Reading a nanobody interface with a RelE/ParE family toxin

The surface covered by this nanobody ran from an exposed loop of the target, bearing a proline and a leucine, across the face of a sheet to the edge of a short helix. The target was a RelE/ParE family toxin from a type II toxin-antitoxin system of Micrococcales, possibly just one domain of it. No binder here was made or tested, and all structures and binding effects were computed.

Target sequence: MTTNQNWDVQVLPTAAKTMKKLDPQVLRRIRKDINQLRTVEEPWKACKALSGPLAGYWRRRVGDYRLIMYFERNQLVIVLTDVGHRSSIYS

Starting nanobody: QVQLQESGGGLVQPGGSLRLSCAASGSTISRNIVGWYRQAPGKQREPVAISLSEGYTDYAEPVKGRFTISRDNAQNKVYLQMNSLKPEDTAVYYCWLFEKKEIKYSWGQGTQVTVSS

Co-folded model of the target and the binder:
């Protein structure tokens, strides 16, 4: 459910480096997904929580790629920590 | 399968320093998230440090400014530099690795750190 939120997005260097190397069509899809996520009041509800030492981090699937992120909720910031291909065949 | 082996624990006086090392095999640390946990006798295990990527780290409040996590991707090792050690830092320290592809943790056996006069 879109609530007209406008979360800021910070992309960590490792995630940014991966995104720069992606096929343009894949990158557009990931950027579109992130832009849609920015408009959600509680974006973590559209993600899967990690447990254990990474409790507080979330993962989200976009095609063959996985996004790992966390949320600075007081500042309304989505921090994209990693982007990676889900298949070992193409890694 | 991933194996983690810690070393560098021991007995040290308050105010001293130790450097823990964690050698990884079966997976590369450069593509994964790594960190350290500790467990003192009779207490729940607690986070110490996380390395999310090369140069992005997070620390538990009791160790901020005193402990530093780092990576050596070429040797596939993780380190924890512990400075200004206090008796309350006495614990078994575990390294861990999170495989982002497999959504799976691997844990080391632990290394004892004892801070005592």
């Amino acid at each position: 459910m879109t609530t007209n939120q406008n979360w800021d997005v910070q992309v960590l260097p490792t995630a940014a480096k991966t995104m720069k190397k992606l096929d343009p069509q894949v990158l557009r899809r990931i950027r579109k997904d992130i832009n849609q996520l920015r408009t959600v009041e509680e974006p973590w509800k559209a993600c899967k929580a990690l447990s254990g030492p990474l409790a507080g981090y979330w993962r989200r699937r976009v095609g063959d790629y996985r996004l790992i992120m966390y949320f600075e909720r007081n500042q309304l910031v989505i921090v994209l920590t990693d982007v990676g291909h889900r298949s070992s065949i193409y890694s | 399968q991933v194996q983690l082996q810690e070393s560098g624990g021991g007995l040290v006086q308050p105010g001293g320093s130790l450097r823990l090392s964690c050698a990884a095999s079966g997976s590369t640390i450069s593509r994964n998230i790594v960190g350290w946990y500790r467990q003192a006798p009779g207490k729940q295990r607690e986070p110490v440090a996380i390395s999310l990527s090369e140069g992005y780290t997070d620390y538990a409040e009791p160790v901020k400014g005193r402990f530093t996590i780092s990576r050596d991707n070429a040797q596939n090792k993780v380190y924890l530099q512990m400075n200004s050690l206090k008796p309350e830092d006495t614990a078994v320290y575990y390294c861990w690795l999170f495989e982002k592809k497999e959504i799976k943790y691997s844990w080391g056996q632990g290394t004892q750190v004892t801070v005592s006069s």

Numbering runs sequentially along each chain and follows no antibody scheme. Swaps always refer to the binder, and each variant was built on the incumbent, the best design so far.

At the start, binder I33, Y37, I50, W96, F98, Y105 and W107 gathered around the target's P53 and L54. The binder's CDR2 reached toward target L12, T14 and Y57, while its CDR3 extended to target R66, I68 and D82.

The first variant combined L52I and Y56W in CDR2 with F98L in CDR3, and appeared to disfavor binding. Binder L52 had rested against target Y57, binder Y56 had touched target L12 and hydrogen-bonded to Y70, and binder F98 had covered target L50 and L54. All the replacements were hydrophobic, so altered shape may have mattered, but the variant could not be placed reliably.

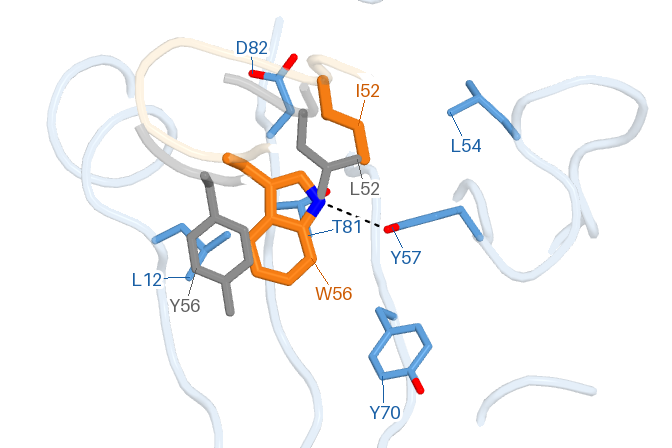
Y56W and L52I near target L12, Y57 and Y70, with old side chains gray, new ones orange and target residues blue. Only one of the repeated predictions is pictured each time, with dashes for its possible hydrogen bonds; the discussion ignores those that don't recur across predictions.

For I50R in CDR2, the predicted call was reduced binding. The isoleucine had lain against target L54, and no dependable pose emerged for the arginine. A charge was probably costly in such a nonpolar setting.

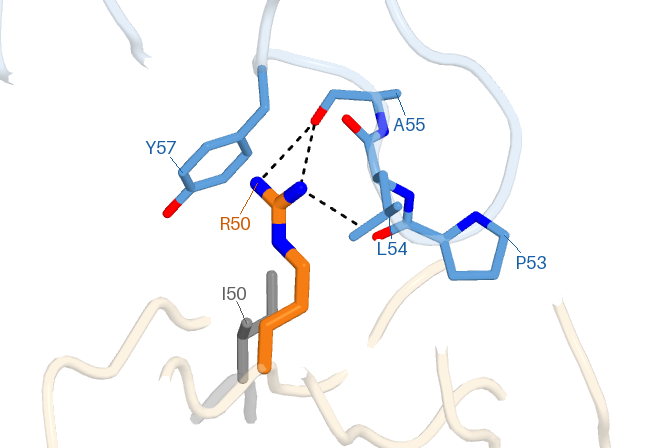
I50R beside target P53, L54 and Y57.

Relative to the incumbent, Y105W in CDR3 weakened the modelled association. The tyrosine had pressed against target P53 and L54 and hydrogen-bonded to the backbone of S51 and L54. The new pose was uncertain, but tryptophan is bulkier and lacks the hydroxyl, which suggested that aromatic character alone was insufficient.

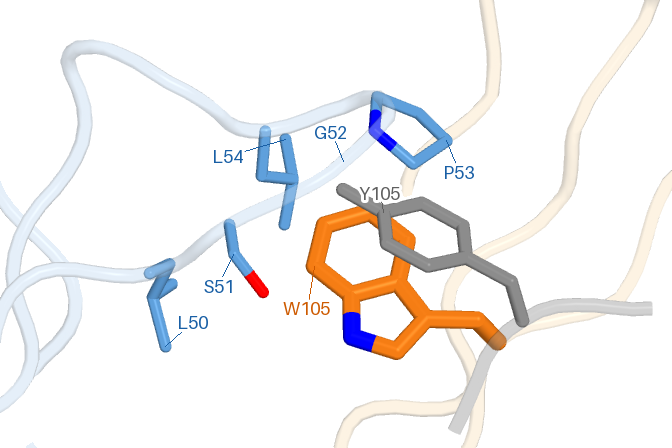
Y105W at the target loop from L50 to L54.

With L52F in CDR2, the predicted affinity improved. Where leucine had reached only target Y57, phenylalanine also met T14, L54 and T81, plausibly filling spare room. Binder D58 gained a hydrogen bond to target Y57 and binder K101 a contact with target R86, although binder Y56 lost its bond to target Y70. The swap was kept.

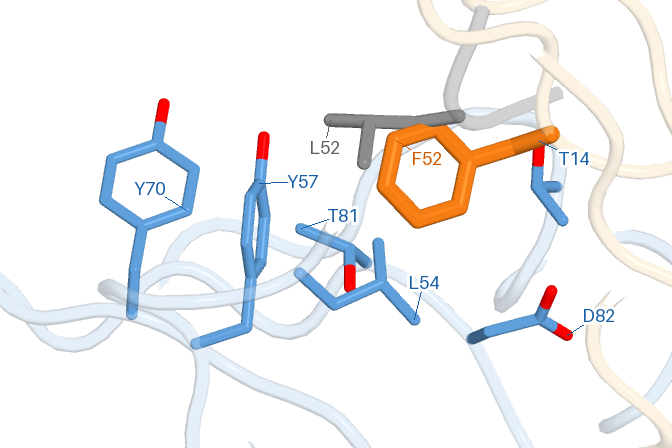
L52F among target T14, L54, Y57 and T81.

Taken on its own, E54T in CDR2 appeared to favor binding. The glutamate had lain against target T14 and K17. Threonine touched target T14, A15 and D82, bonded to T14 through its own backbone, and hydrogen-bonded to the backbone of T81. Neighboring binder S53 gained hydrogen bonds to target D82. A short, uncharged side chain seemed to let the loop settle between helix and strand, and this variant became the incumbent.

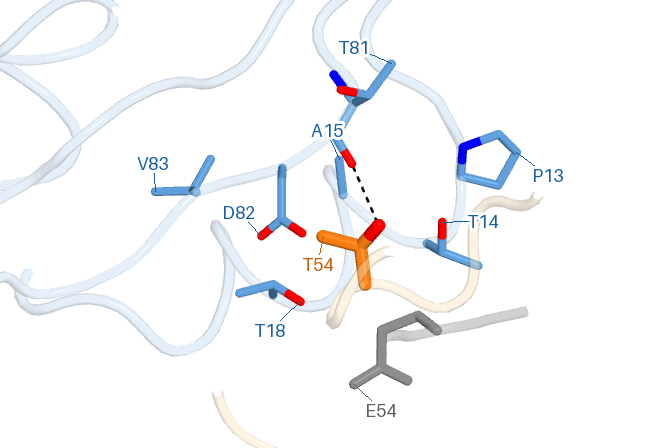
E54T near target T14, A15, T81 and D82.

For Y56D with F98N, the predicted call was sharply reduced binding. Binder Y56 had been contacting target L12, Y70 and T81, with its bond to Y70 restored, and binder F98 had covered target L50 and L54. No reliable pose remained. Trading both rings for small polar groups probably stripped away nonpolar contact.

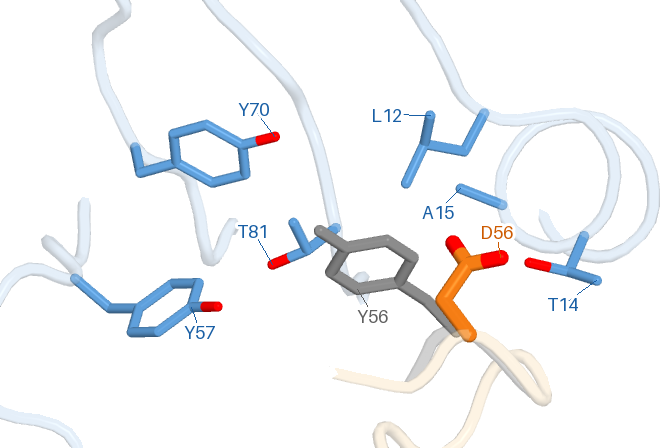
Y56D near target L12, Y70 and T81, with the variant laid onto the earlier design's pose.

Together, F52G, I103Y and Y105I greatly weakened the modelled association. Binder F52 had spanned target L54, Y57, T81 and D82, binder I103 had leaned on target R59 and R66, and binder Y105 had held the target loop. The variant had no trustworthy placement. Glycine leaves a gap and isoleucine has no side-chain hydrogen bonds to offer, but the blame could not be divided.

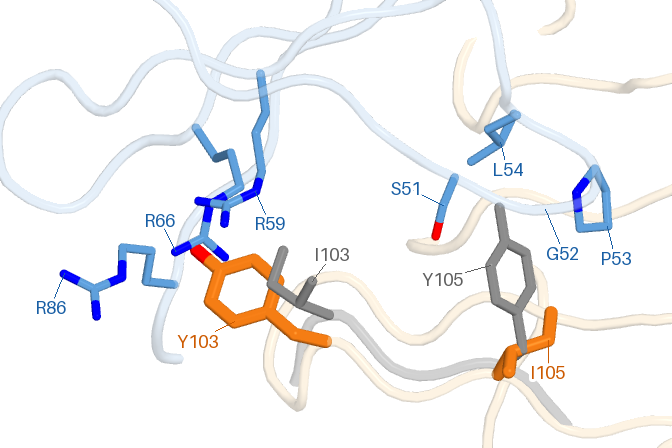
I103Y and Y105I near target P53, L54, R59 and R66, with the variant laid onto the earlier design's pose.

For the variant carrying D58P in CDR2 and K100F and K101R in CDR3, the predicted affinity rose. Proline gave up the aspartate's hydrogen bond and only grazed target Y57. Binder F100 surrendered the lysine's salt bridge to target D82 but spread over I68, D82, V83 and G84, keeping a backbone bond to R66. Binder R101 also bonded to target R66 through its backbone and added S87 to the R86 contact. Broader contact may have outweighed the lost polar pairings, though no swap was isolated. All three were carried forward.

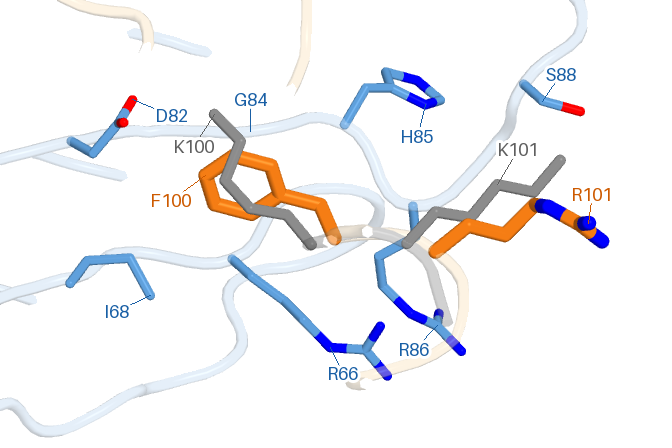
K100F and K101R near target R66, I68, D82 and R86.

Taken together, T54A and F100L appeared to disfavor binding. Binder A54 lost the threonine's contacts with target T14, A15 and T81, engaging only D82. Binder L100 kept target I68 and the backbone bond to R66 but left D82, V83 and G84. Both sites thinned at once, so either could have been responsible.

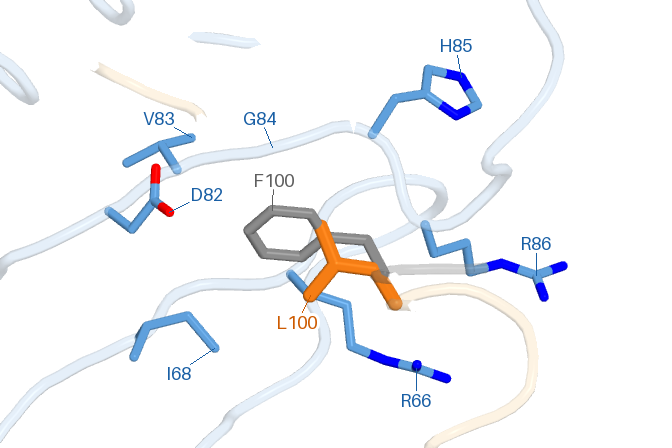
F100L near target R66, I68 and D82.

For F52H, the predicted call was reduced binding. Histidine formed hydrogen bonds to target Y57 and D82 but lost the phenylalanine's contacts with L54 and T81. The site apparently valued nonpolar coverage more, perhaps because a polar ring must shed water to enter.

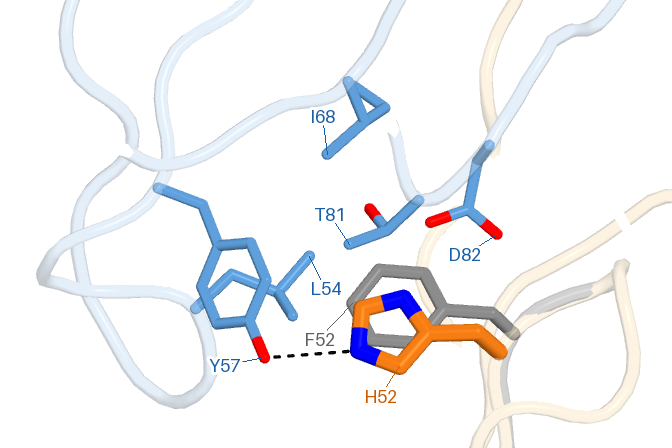
F52H among target L54, Y57, T81 and D82.

Relative to the incumbent, Y56D, F98I and R101Y markedly weakened the computed association. Binder D56 kept target L12 but lost T81, and binder I98 kept target L54 but lost L50. Binder Y101 still touched target R86 and S87, while its backbone bond moved from R66 to R59. Binder W96 also left target L54, so the loss may have reflected loosening at several sites.

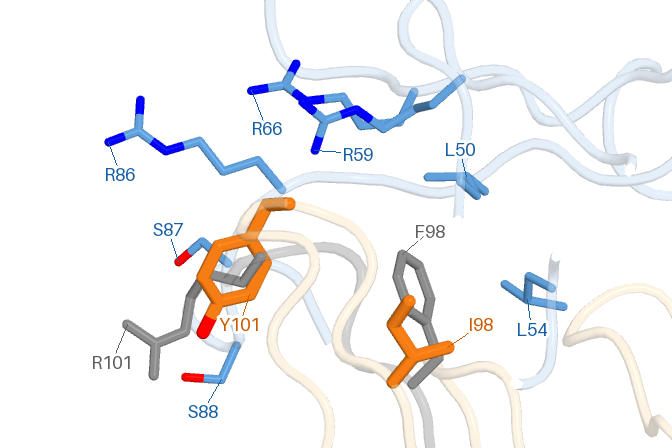
R101Y and F98I near target L50, L54, R66 and R86.

With Y56E and F100S, the predicted affinity fell steeply. Binder E56 retained target L12 and bonded to T14 but lost T81. Binder S100 touched target R66 and made a backbone bond to R59, abandoning the stretch from D82 to G84 as well as I68. The new polar contacts seemed poor compensation for the missing rings.

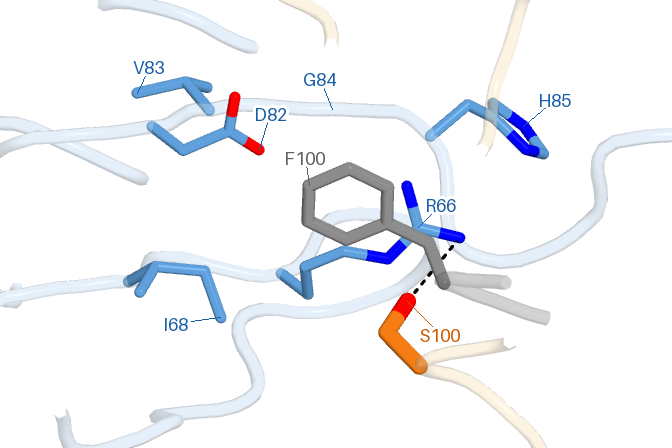
F100S near target R66, I68, D82 and V83.

Taken on its own, G55Y in CDR2 appeared to disfavor binding. Tyrosine, like glycine, merely brushed target T14, and binder I33 lost a contact with target D82. The contacts explained little, although the loop may have needed glycine's backbone freedom.

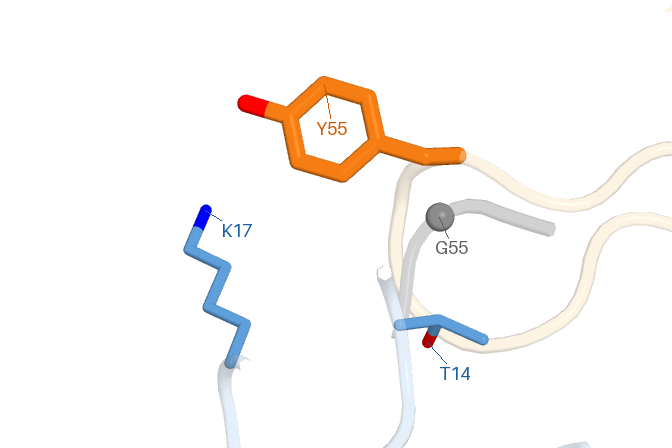
G55Y near target T14 and K17.

For Y105D, the predicted call was greatly reduced binding. The tyrosine had covered target G52, P53 and L54 while bonding to the loop backbone, and the variant could not be positioned with confidence. Aspartate was probably too short and too charged for either job.

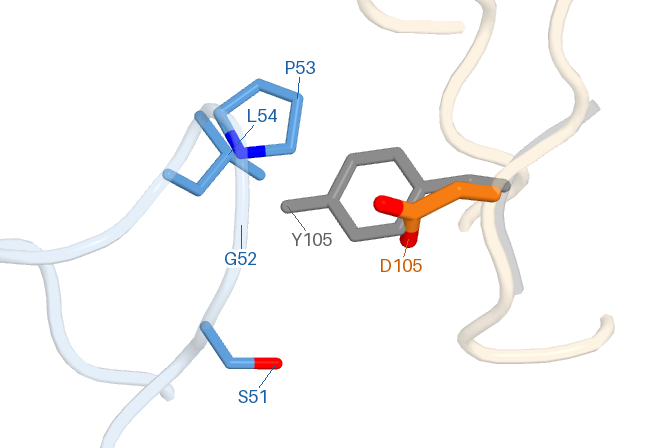
Y105D beside target S51, G52, P53 and L54.

Relative to the incumbent, F52R severely weakened the modelled association. The ring had sat among target L54, Y57, T81 and D82, and arginine yielded no credible pose despite the nearby acid. As with histidine, polarity seemed to suit this site badly.

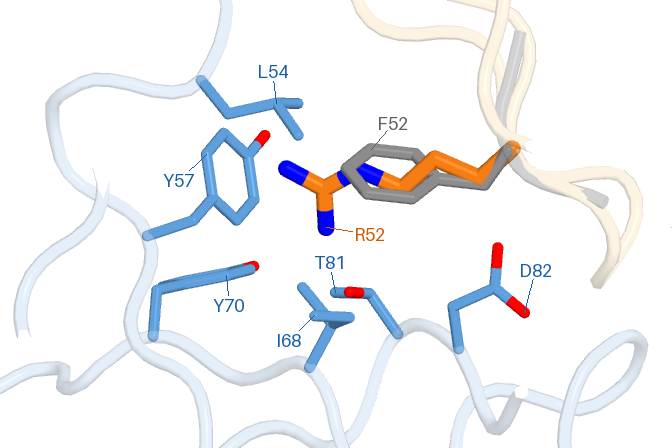
F52R near target L54, Y57 and D82, with the variant laid onto the earlier design's pose.

For the F100L and I103E variant, both swaps in CDR3, the predicted affinity improved. Binder I103 had merely rested on target R59 and R66, whereas glutamate formed salt bridges with both and with K48. Binder L100 touched target R66, I68 and D82, giving up V83, G84 and the backbone bond. Binder R31 gained a hydrogen bond to target H85, while binder F52 left target T81 and D82. Charge complementarity was a plausible explanation, especially as F100L had earlier appeared in a losing pair, but I103E was never tried alone. Both swaps were kept.

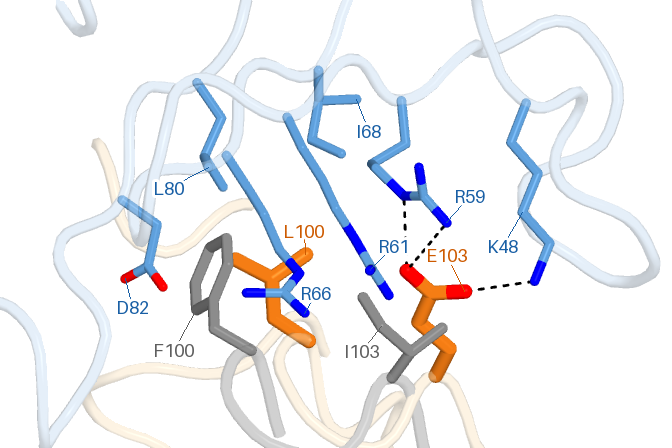
F100L and I103E near target K48, R59, R66 and I68.

Taken together, T54H, R101S and E103D appeared to disfavor binding. Binder T54 had by now been touching target T14, A15 and L80 and bonding to the backbone of V79, whereas histidine engaged T18. Binder S101 escaped the arginine's closeness to the like charges of target R66 and R86 and bonded to the R86 backbone, but lost the backbone bond to R66. The shorter binder D103 bridged to target K48 and R59 without R66. The whole pose shifted, obscuring each swap's share.

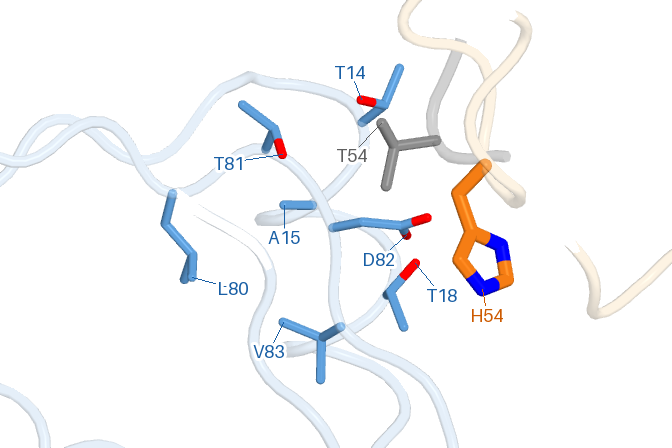
T54H near target T14, A15, T18 and L80.

For R101K, the predicted call was essentially unchanged binding. Lysine lay against target R86 and lost the backbone bond to R66, while binder L100 regained one, perhaps an even trade. The incumbent stayed.

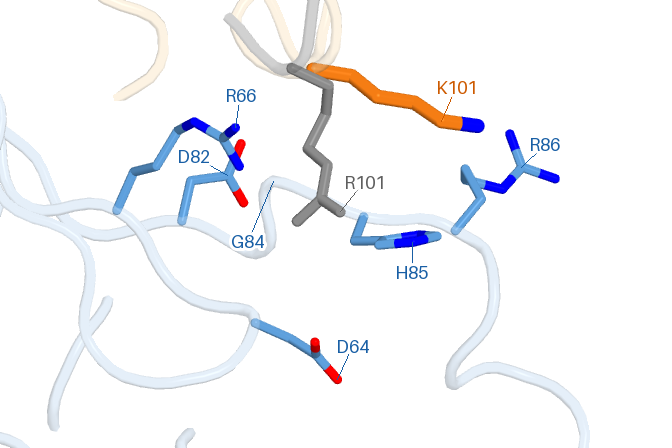
R101K near target R66 and R86.

The best design overall was therefore the F100L and I103E variant. It differed from the start by L52F, E54T, D58P, K100L, K101R and I103E, and was predicted to bind far better, with a confidently modelled interface.

Final nanobody: QVQLQESGGGLVQPGGSLRLSCAASGSTISRNIVGWYRQAPGKQREPVAISFSTGYTPYAEPVKGRFTISRDNAQNKVYLQMNSLKPEDTAVYYCWLFELREEKYSWGQGTQVTVSS

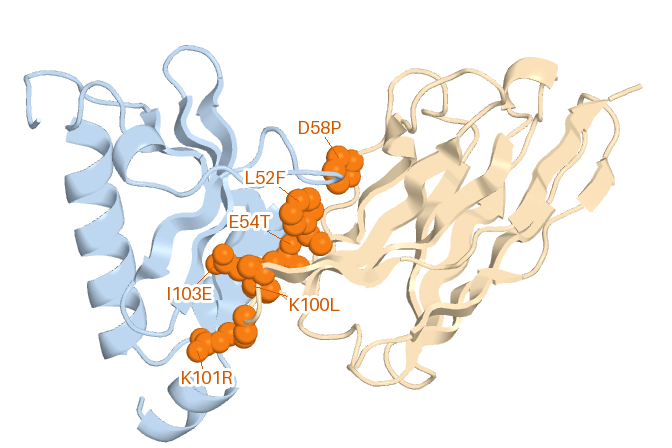
The final complex, with the target pale blue, the binder pale orange and side chains that differ from the start as orange spheres.

The predictions favored a nonpolar collar around target P53 and L54, including isoleucine at binder 50 and tyrosine at binder 105, which also bonded to the loop backbone. They favored phenylalanine at binder 52 against target L54 and Y57, threonine at 54 beside the target helix, and glycine at 55. Combined swaps gave weaker support for keeping rings at binder 56 and 98, a hydrophobic side chain at 100 over target I68, and glutamate at 103 facing target K48, R59 and R66. Binder 101 accepted arginine or lysine. The things to avoid were charge at binder 50, 52 or 105, tryptophan at 105, and trading nonpolar coverage for hydrogen bonds at 52.